# Lecture Notes: Building a Minibinder Against a Chemotaxis Signal Transduction Protein

The target is a chemotaxis signal transduction protein from Lachnospiraceae.

Target sequence: MENGNSKELLCFAGKGVTYAVEFSEVIEICTHIKAEKIPCLPEYFCGICHYKGNIISIVAMDKSGAVPAKDTLGGQDKGGHDNVVIVVDSGQYQFGISIQGEPWISTVDGNKIEDIRESLVPDKWKEKAVYRTESEVICQLDLAKSSEALASQ

Starting binder: MSEKEKKKEEIKKKIRKYLKAFMPAQGSDMEEFIKIMRENGFNYEVESEEDFEKIKKEFMQELLVKIRKLAKEYRELENQ

Every structure and every outcome below was computed by a structure prediction model, and none has been checked at the bench.

## 1. K12→G/A71→D

The first design changed two binder positions. K12, on helix 1, rested against the target's C40, and A71, on helix 3, sat against the target's P39. Glycine removed the side chain at 12, while aspartate put a negative charge at 71.

The design ranked worse than the starting binder, which stayed the current lead. Neither new residue had a reliably placed contact with the target. A charged aspartate probably suits the nonpolar surface of P39 less well than alanine did, but the two substitutions were made together, so the loss can't be assigned to either.

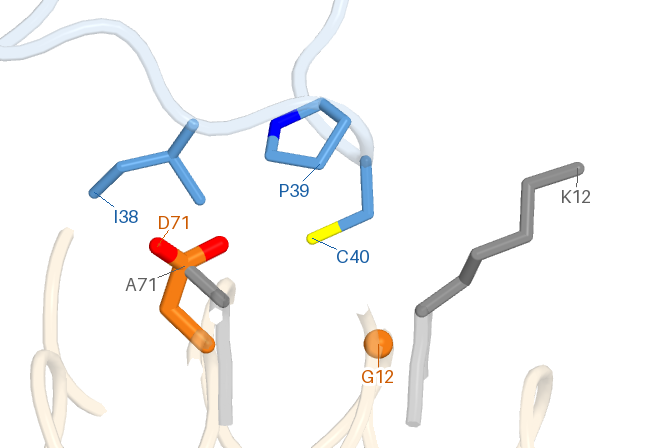
Binder substitutions K12→G and A71→D near the target's I38, P39 and C40, with old side chains in gray, new ones in orange and target residues in blue. Only one of the repeated predictions is pictured each time, with dashes for its possible hydrogen bonds; the discussion ignores those that don't recur across predictions.

## 2. L19→M

L19, on helix 1 of the binder, touched three nonpolar target residues: I38, F45 and I48. Methionine is also nonpolar, but longer and more flexible.

This single substitution brought a large predicted gain, and L19→M was carried forward in the new current lead. M19 kept its contacts with the target's I38 and F45, picked up L41 and let go of I48. Methionine's flexibility may help it settle among these side chains, though a swap of one contact for another doesn't explain so large an effect.

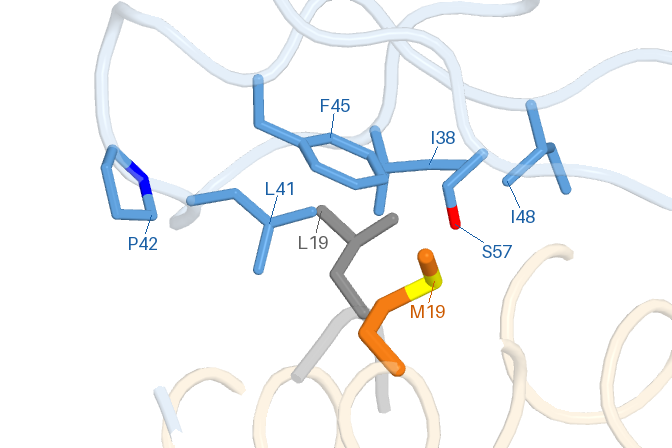
Binder substitution L19→M, with the target's I38, L41, P42, F45, I48 and S57.

## 3. K12→I/F22→W

Position 12 came up again, this time with isoleucine in place of the lysine beside the target's C40. In the same design F22, an aromatic residue on helix 1 that touched the target's I55, became the larger tryptophan.

The predicted ranking was about level with the current lead, so neither substitution was kept. I12 still met C40, and W22 reached I48 and I56 as well as I55. Elsewhere, the binder's M23 gained F45 but lost Y93, P24 lost A151, and the K57 side chain formed a hydrogen bond to the backbone of G53. The wider contact of the bulkier tryptophan was perhaps offset by those losses.

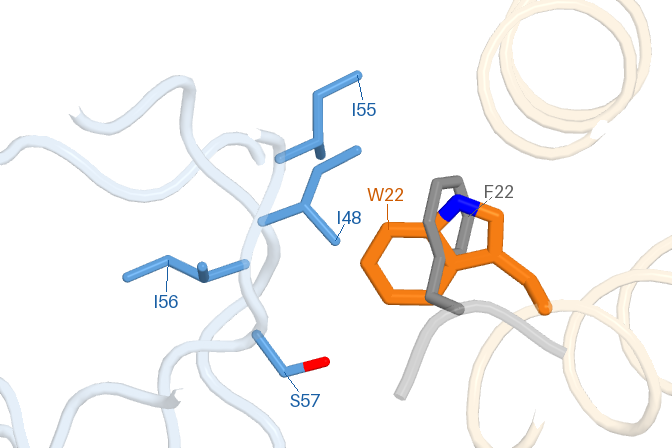
Binder substitution F22→W, with the target's I48, I55, I56 and S57.

## 4. A71→S

A71 on helix 3, still alanine in the current lead, lay against the target's P39. Serine is only slightly larger, but it is polar.

There was no clear predicted change, and the lead stood. S71 kept the contact with P39. The likely reason is that the two side chains are so close in size that the surface of P39 accommodates either.

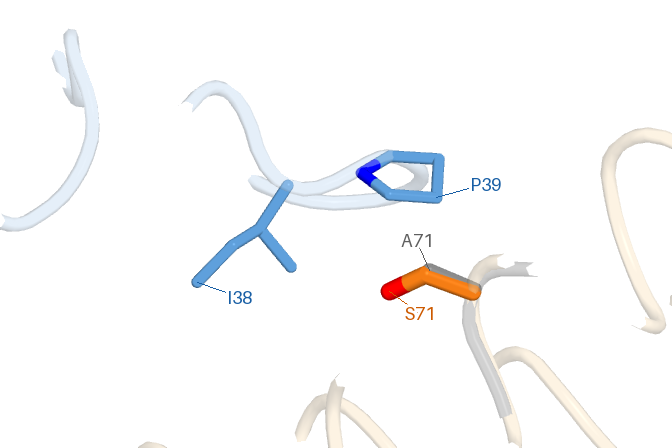
Binder substitution A71→S, with the target's I38 and P39.

## 5. I15→K/K20→Y

Both of these positions are on helix 1. I15 made a nonpolar contact with the target's L41, and K20 touched Q153 at the target's C-terminal end. The design put a charged lysine at 15 and an aromatic tyrosine at 20.

It was predicted to bind far more weakly, and both substitutions were dropped. Neither new side chain was placed reliably against the target. A positive charge is probably a poor replacement for isoleucine beside L41, but this pair doesn't show how much of the loss came from position 20.

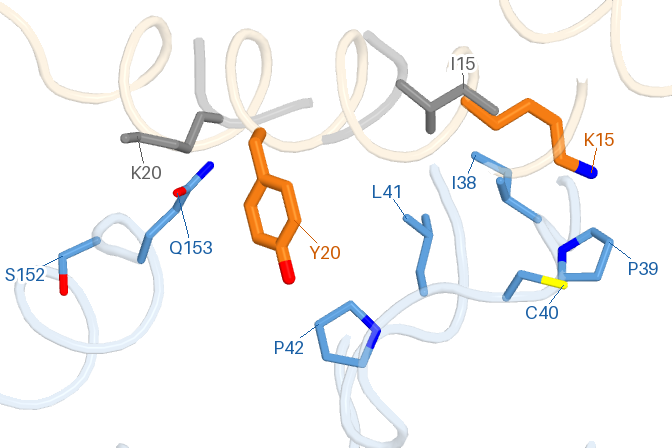
Binder substitutions I15→K and K20→Y, with the target's I38, P39, C40, L41, P42, S152 and Q153.

## 6. P24→L

P24, near the end of helix 1, rested on the target's A151. Leucine is nonpolar too, with a longer side chain.

The design ranked far better, and P24→L joined L19→M in the current lead. L24 kept the contact with A151, the binder's K20 gained one with S152, and M23 lost Y93. The larger nonpolar side chain may cover A151 more fully, but the contacts account for only part of so large a gain.

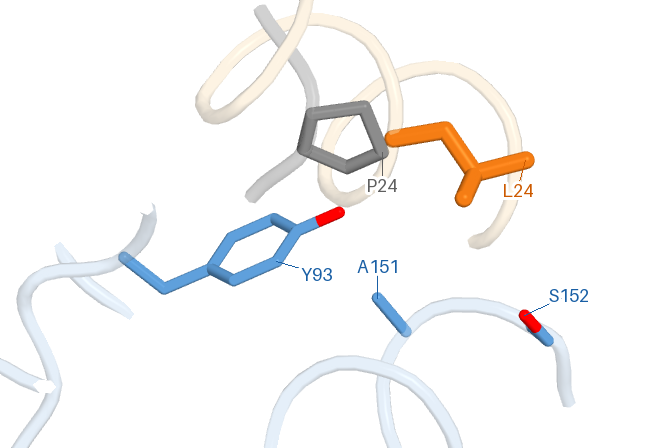
Binder substitution P24→L, with the target's Y93, A151 and S152.

## 7. R16→Y

The side chain of R16, on helix 1, hydrogen-bonded to the backbone of the target's C40 and lay against L41 and P42. Tyrosine exchanged its positive charge for an aromatic ring with a polar hydroxyl.

The result was a predicted loss, and arginine stayed. Yet Y16 kept the hydrogen bond and both neighbors, and added contact with C40 itself. The only contact lost was the one between the binder's K20 and S152, so the contacts offer little explanation.

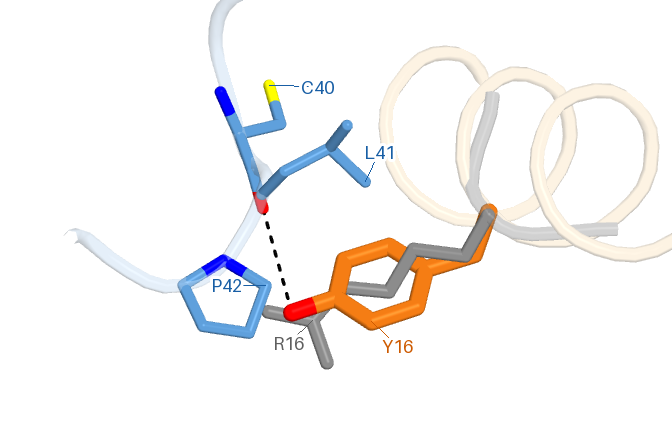
Binder substitution R16→Y, with the target's C40, L41 and P42.

## 8. M23→N/L64→V

M23, on helix 1, touched the target's A151. L64, on helix 3, sat against I48 and I55. Asparagine made position 23 smaller and polar, while valine trimmed position 64 but left it nonpolar.

The pair ranked better than the current lead, and both substitutions were carried forward. N23 formed a hydrogen bond with the target's S57 and kept A151, V64 held both isoleucines, and the binder's M19 regained I48. A polar side chain facing a serine is a plausible source of the gain, but the pair doesn't separate it from the change at 64.

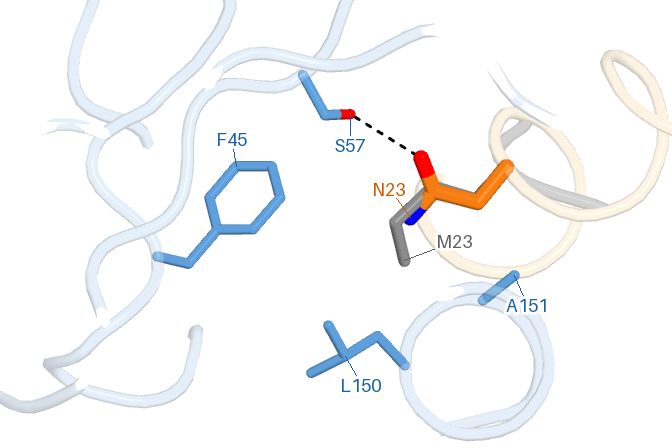
Binder substitution M23→N, with the target's F45, S57, L150 and A151.

## 9. N23→Y

The new asparagine, with its hydrogen bond to the target's S57 and its contact with A151, was next replaced by tyrosine, which is much larger and aromatic.

The design ranked far worse, and N23 remained. Y23 touched F45, S57 and A151, but the hydrogen bond to S57 was gone. The binder's K20 also lost its hydrogen bond to the backbone of S152 and its contact with Q153, and L24 lost A151. The added contact with F45 probably didn't repay the lost hydrogen bonds.

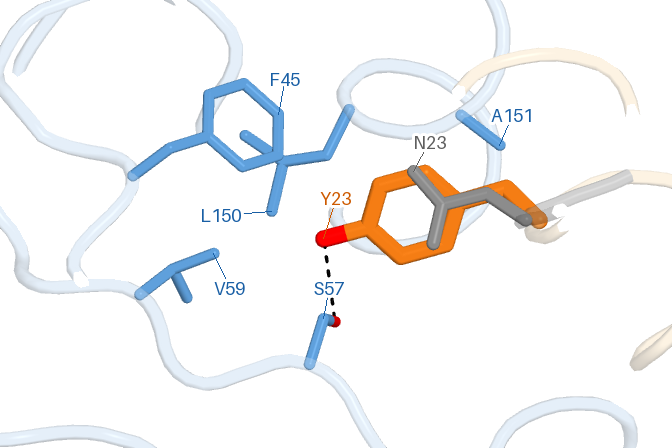
Binder substitution N23→Y, with the target's F45, S57, V59, L150 and A151.

## 10. M19→L/G27→P

This design restored the original leucine at 19, where methionine touched the target's L41, F45 and I48. It also replaced G27, whose backbone hydrogen-bonded to Q92, with proline.

A large predicted loss followed, and the lead was unchanged. L19 kept L41 and F45 but lost I48. P27 touched Q92 and Y93 without the backbone hydrogen bond. The binder's I15 gained I38 and Q61 gained I55, while R16 lost its hydrogen bond to the backbone of C40 and K20 lost both S152's backbone and Q153. Proline's backbone is less able to hydrogen-bond than glycine's, which may have contributed, but the two substitutions were not separated.

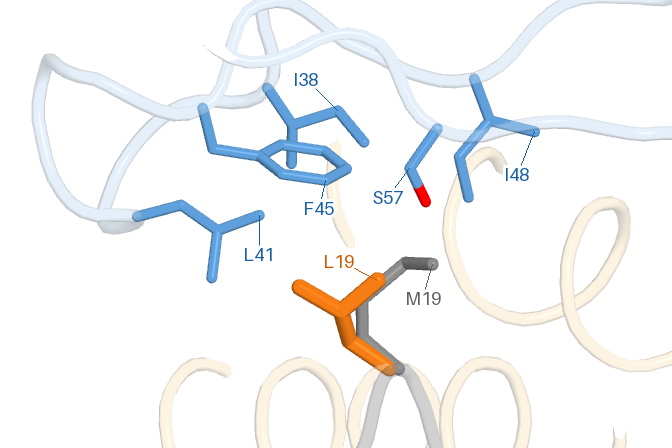
Binder substitution M19→L, with the target's I38, L41, F45, I48 and S57.

## 11. K12→L/R16→K

K12 touched the target's C40, and R16 combined a hydrogen bond to C40's backbone with contact to L41. Leucine made position 12 nonpolar, whereas lysine preserved the positive charge at 16.

The design was predicted to bind far more weakly, and neither substitution was kept. L12 touched both P39 and C40, but K16 made only slight contact with C40 and L41 and lost the hydrogen bond. The binder's I15 also lost L41, and R75 lost its hydrogen bond to the backbone of K37. Charge alone was apparently not enough at position 16, though the change at 12 may have played a part.

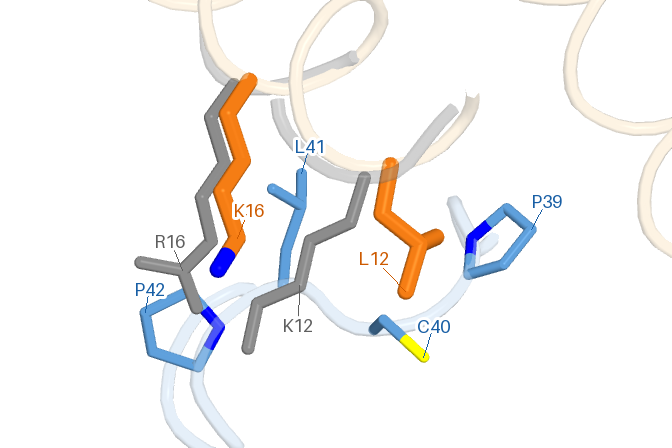
Binder substitutions K12→L and R16→K, with the target's P39, C40, L41 and P42.

## 12. V64→F

V64, on helix 3, sat against the target's I48 and I55. Phenylalanine is also nonpolar, but far bulkier.

It ranked worse, so valine stayed. F64 kept both isoleucines and added H50, which means that lost contacts can't be the cause. The extra bulk may simply fit this spot less well.

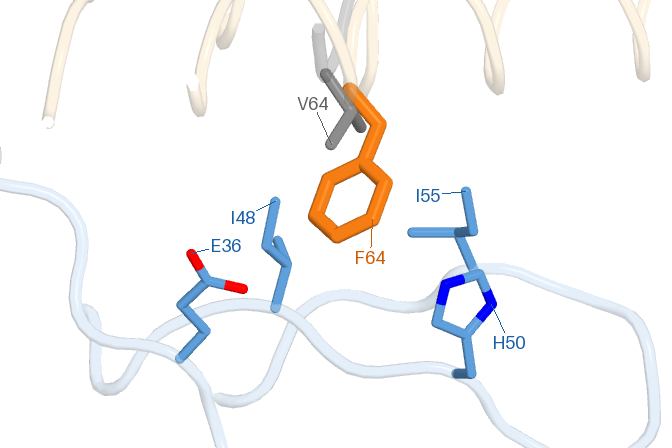
Binder substitution V64→F, with the target's E36, I48, H50 and I55.

## 13. L24→F

In the current lead, L24 touched the target's A151 and S152. Phenylalanine tested a larger, aromatic side chain there.

The outcome was a predicted loss, and leucine was retained. F24 met the same two residues, but the binder's K20 no longer hydrogen-bonded to the backbone of S152. The bulkier ring may have disturbed that neighboring interaction.

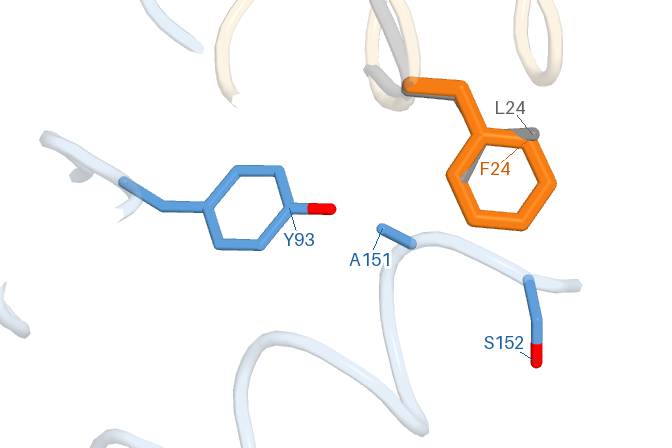
Binder substitution L24→F, with the target's Y93, A151 and S152.

## 14. N23→H/L24→Q

Two adjacent binder residues changed together. N23 hydrogen-bonded to the target's S57 and touched A151, and L24 lay against A151 and S152. Histidine and glutamine are both polar.

The design came out roughly even with the current lead, which was left as it was. H23 kept the hydrogen bond to S57 and the contact with A151, and added F45. Q24 made only slight contact with A151 and S152. What histidine preserved may have balanced the weaker contact at 24, though this is uncertain for a pair.

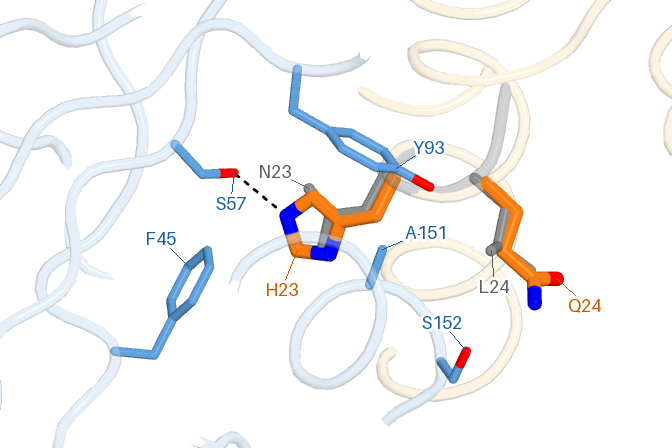
Binder substitutions N23→H and L24→Q, with the target's F45, S57, Y93, A151 and S152.

## 15. R16→V/Q26→W

R16 still held the backbone of the target's C40 and touched L41. Q26, near the end of helix 1, touched Y93 and hydrogen-bonded through its side chain to the backbone of Q94. Valine and tryptophan replaced them.

This pair ranked worse and was set aside. V16 had only slight contact with C40 and L41. W26 spread over N54, I55, I56, Y93 and Q94, but without the hydrogen bond, and the binder's K20 lost its own to the backbone of S152. The lost polar interactions probably outweighed tryptophan's broad contact.

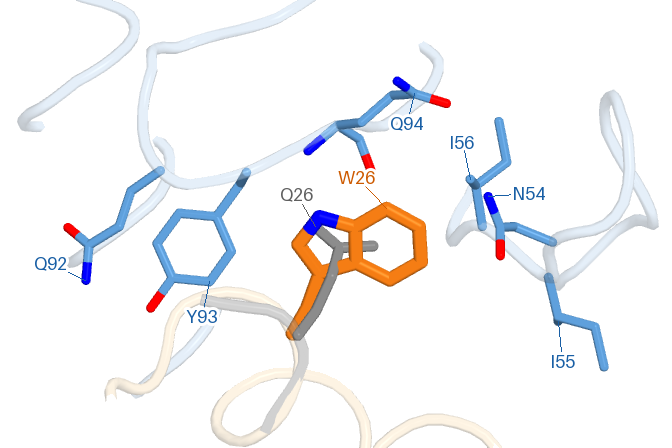
Binder substitution Q26→W, with the target's N54, I55, I56, Q92, Y93 and Q94.

## 16. K20→R/Q26→Y

K20 hydrogen-bonded to the backbone of the target's S152 and touched S152 and Q153. Q26 had the contacts just described. Arginine kept the positive charge at 20, and tyrosine brought an aromatic ring to 26.

Again there was a predicted loss, and the lead held. R20 hydrogen-bonded to the backbones of both S152 and Q153, and Y26 kept its hydrogen bond to Q94 while adding I56 to its contacts. On contacts alone the design looked sound, so they don't explain the result.

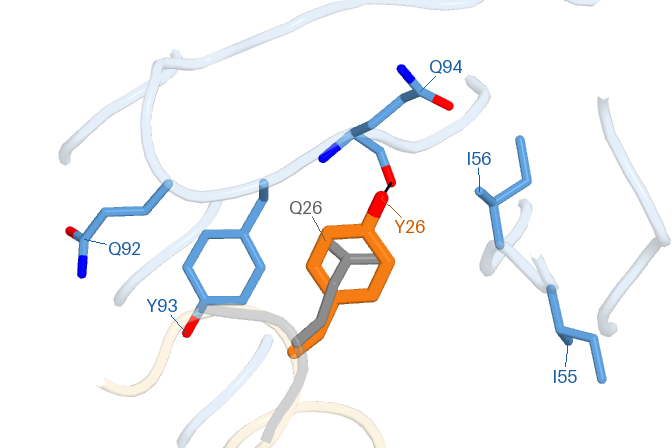
Binder substitution Q26→Y, with the target's I55, I56, Q92, Y93 and Q94.

## 17. K12→H

K12 touched the target's C40, and histidine offered a shorter, aromatic alternative.

The predicted ranking barely moved, and lysine was kept. H12 preserved the contact with C40, which suggests that this spot isn't demanding about the side chain's shape.

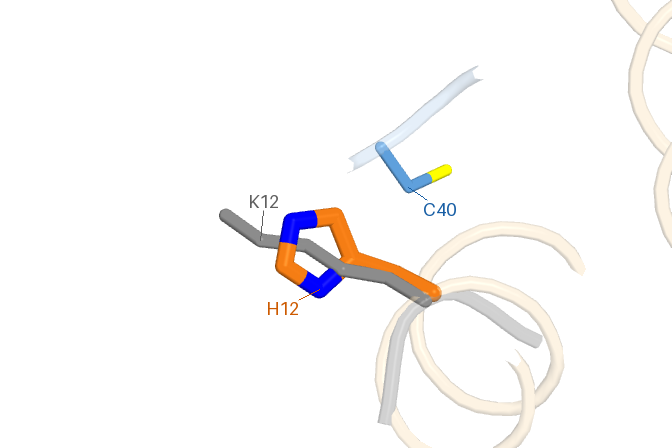
Binder substitution K12→H, with the target's C40.

## The final design

The overall best was the design reached with M23→N/L64→V. It carries L19→M, P24→L, M23→N and L64→V, and it ranked far better than the starting binder.

Final binder: MSEKEKKKEEIKKKIRKYMKAFNLAQGSDMEEFIKIMRENGFNYEVESEEDFEKIKKEFMQELVVKIRKLAKEYRELENQ

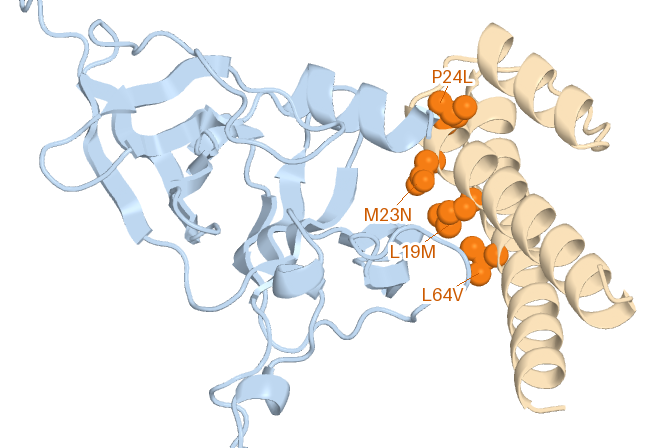
The whole final complex, with the target in pale blue, the binder in pale orange, and the side chains that differ from the start as orange spheres.

## What this target wants from a binder

The predictions favor a nonpolar core flanked by well-placed polar residues. In the core, binder position 19 faces the target's L41, F45 and I48, where methionine ranked far better than leucine when tested alone. Position 64 meets I48 and I55 and favors a modest nonpolar side chain: valine served well, and phenylalanine ranked worse. Position 22 accepted tryptophan in place of phenylalanine, in a pair, without clear benefit. Isoleucine at 15 suits L41, and lysine there is best avoided, though it was tested only alongside another change.

Around the target's S57, A151 and S152, position 23 favors a side chain that can hydrogen-bond to S57. Asparagine did so in the best design, histidine was tolerated in a pair, and tyrosine, which lost the bond, ranked far worse. Position 24 favors leucine over both proline and phenylalanine.

Several polar contacts reach the target's backbone, and the predictions favor leaving them alone. Every replacement of R16 ranked worse, although only tyrosine was tested by itself. Designs that changed K20, Q26 or G27 also lost ground, always in pairs, so the evidence for each is weaker.

The edge near P39 and C40 is more forgiving. Histidine at 12 and serine at 71 each made little difference, while aspartate at 71 appeared only in a losing pair. The binder's R68, which forms a salt bridge with the target's E36, was never varied, nor were I67, Y74 and R75, so their importance is inferred from contacts alone.

The broadest caution is that more contact did not reliably mean a better prediction. Large aromatic residues at 23, 24 and 64 all ranked worse, even where they kept or widened their reach.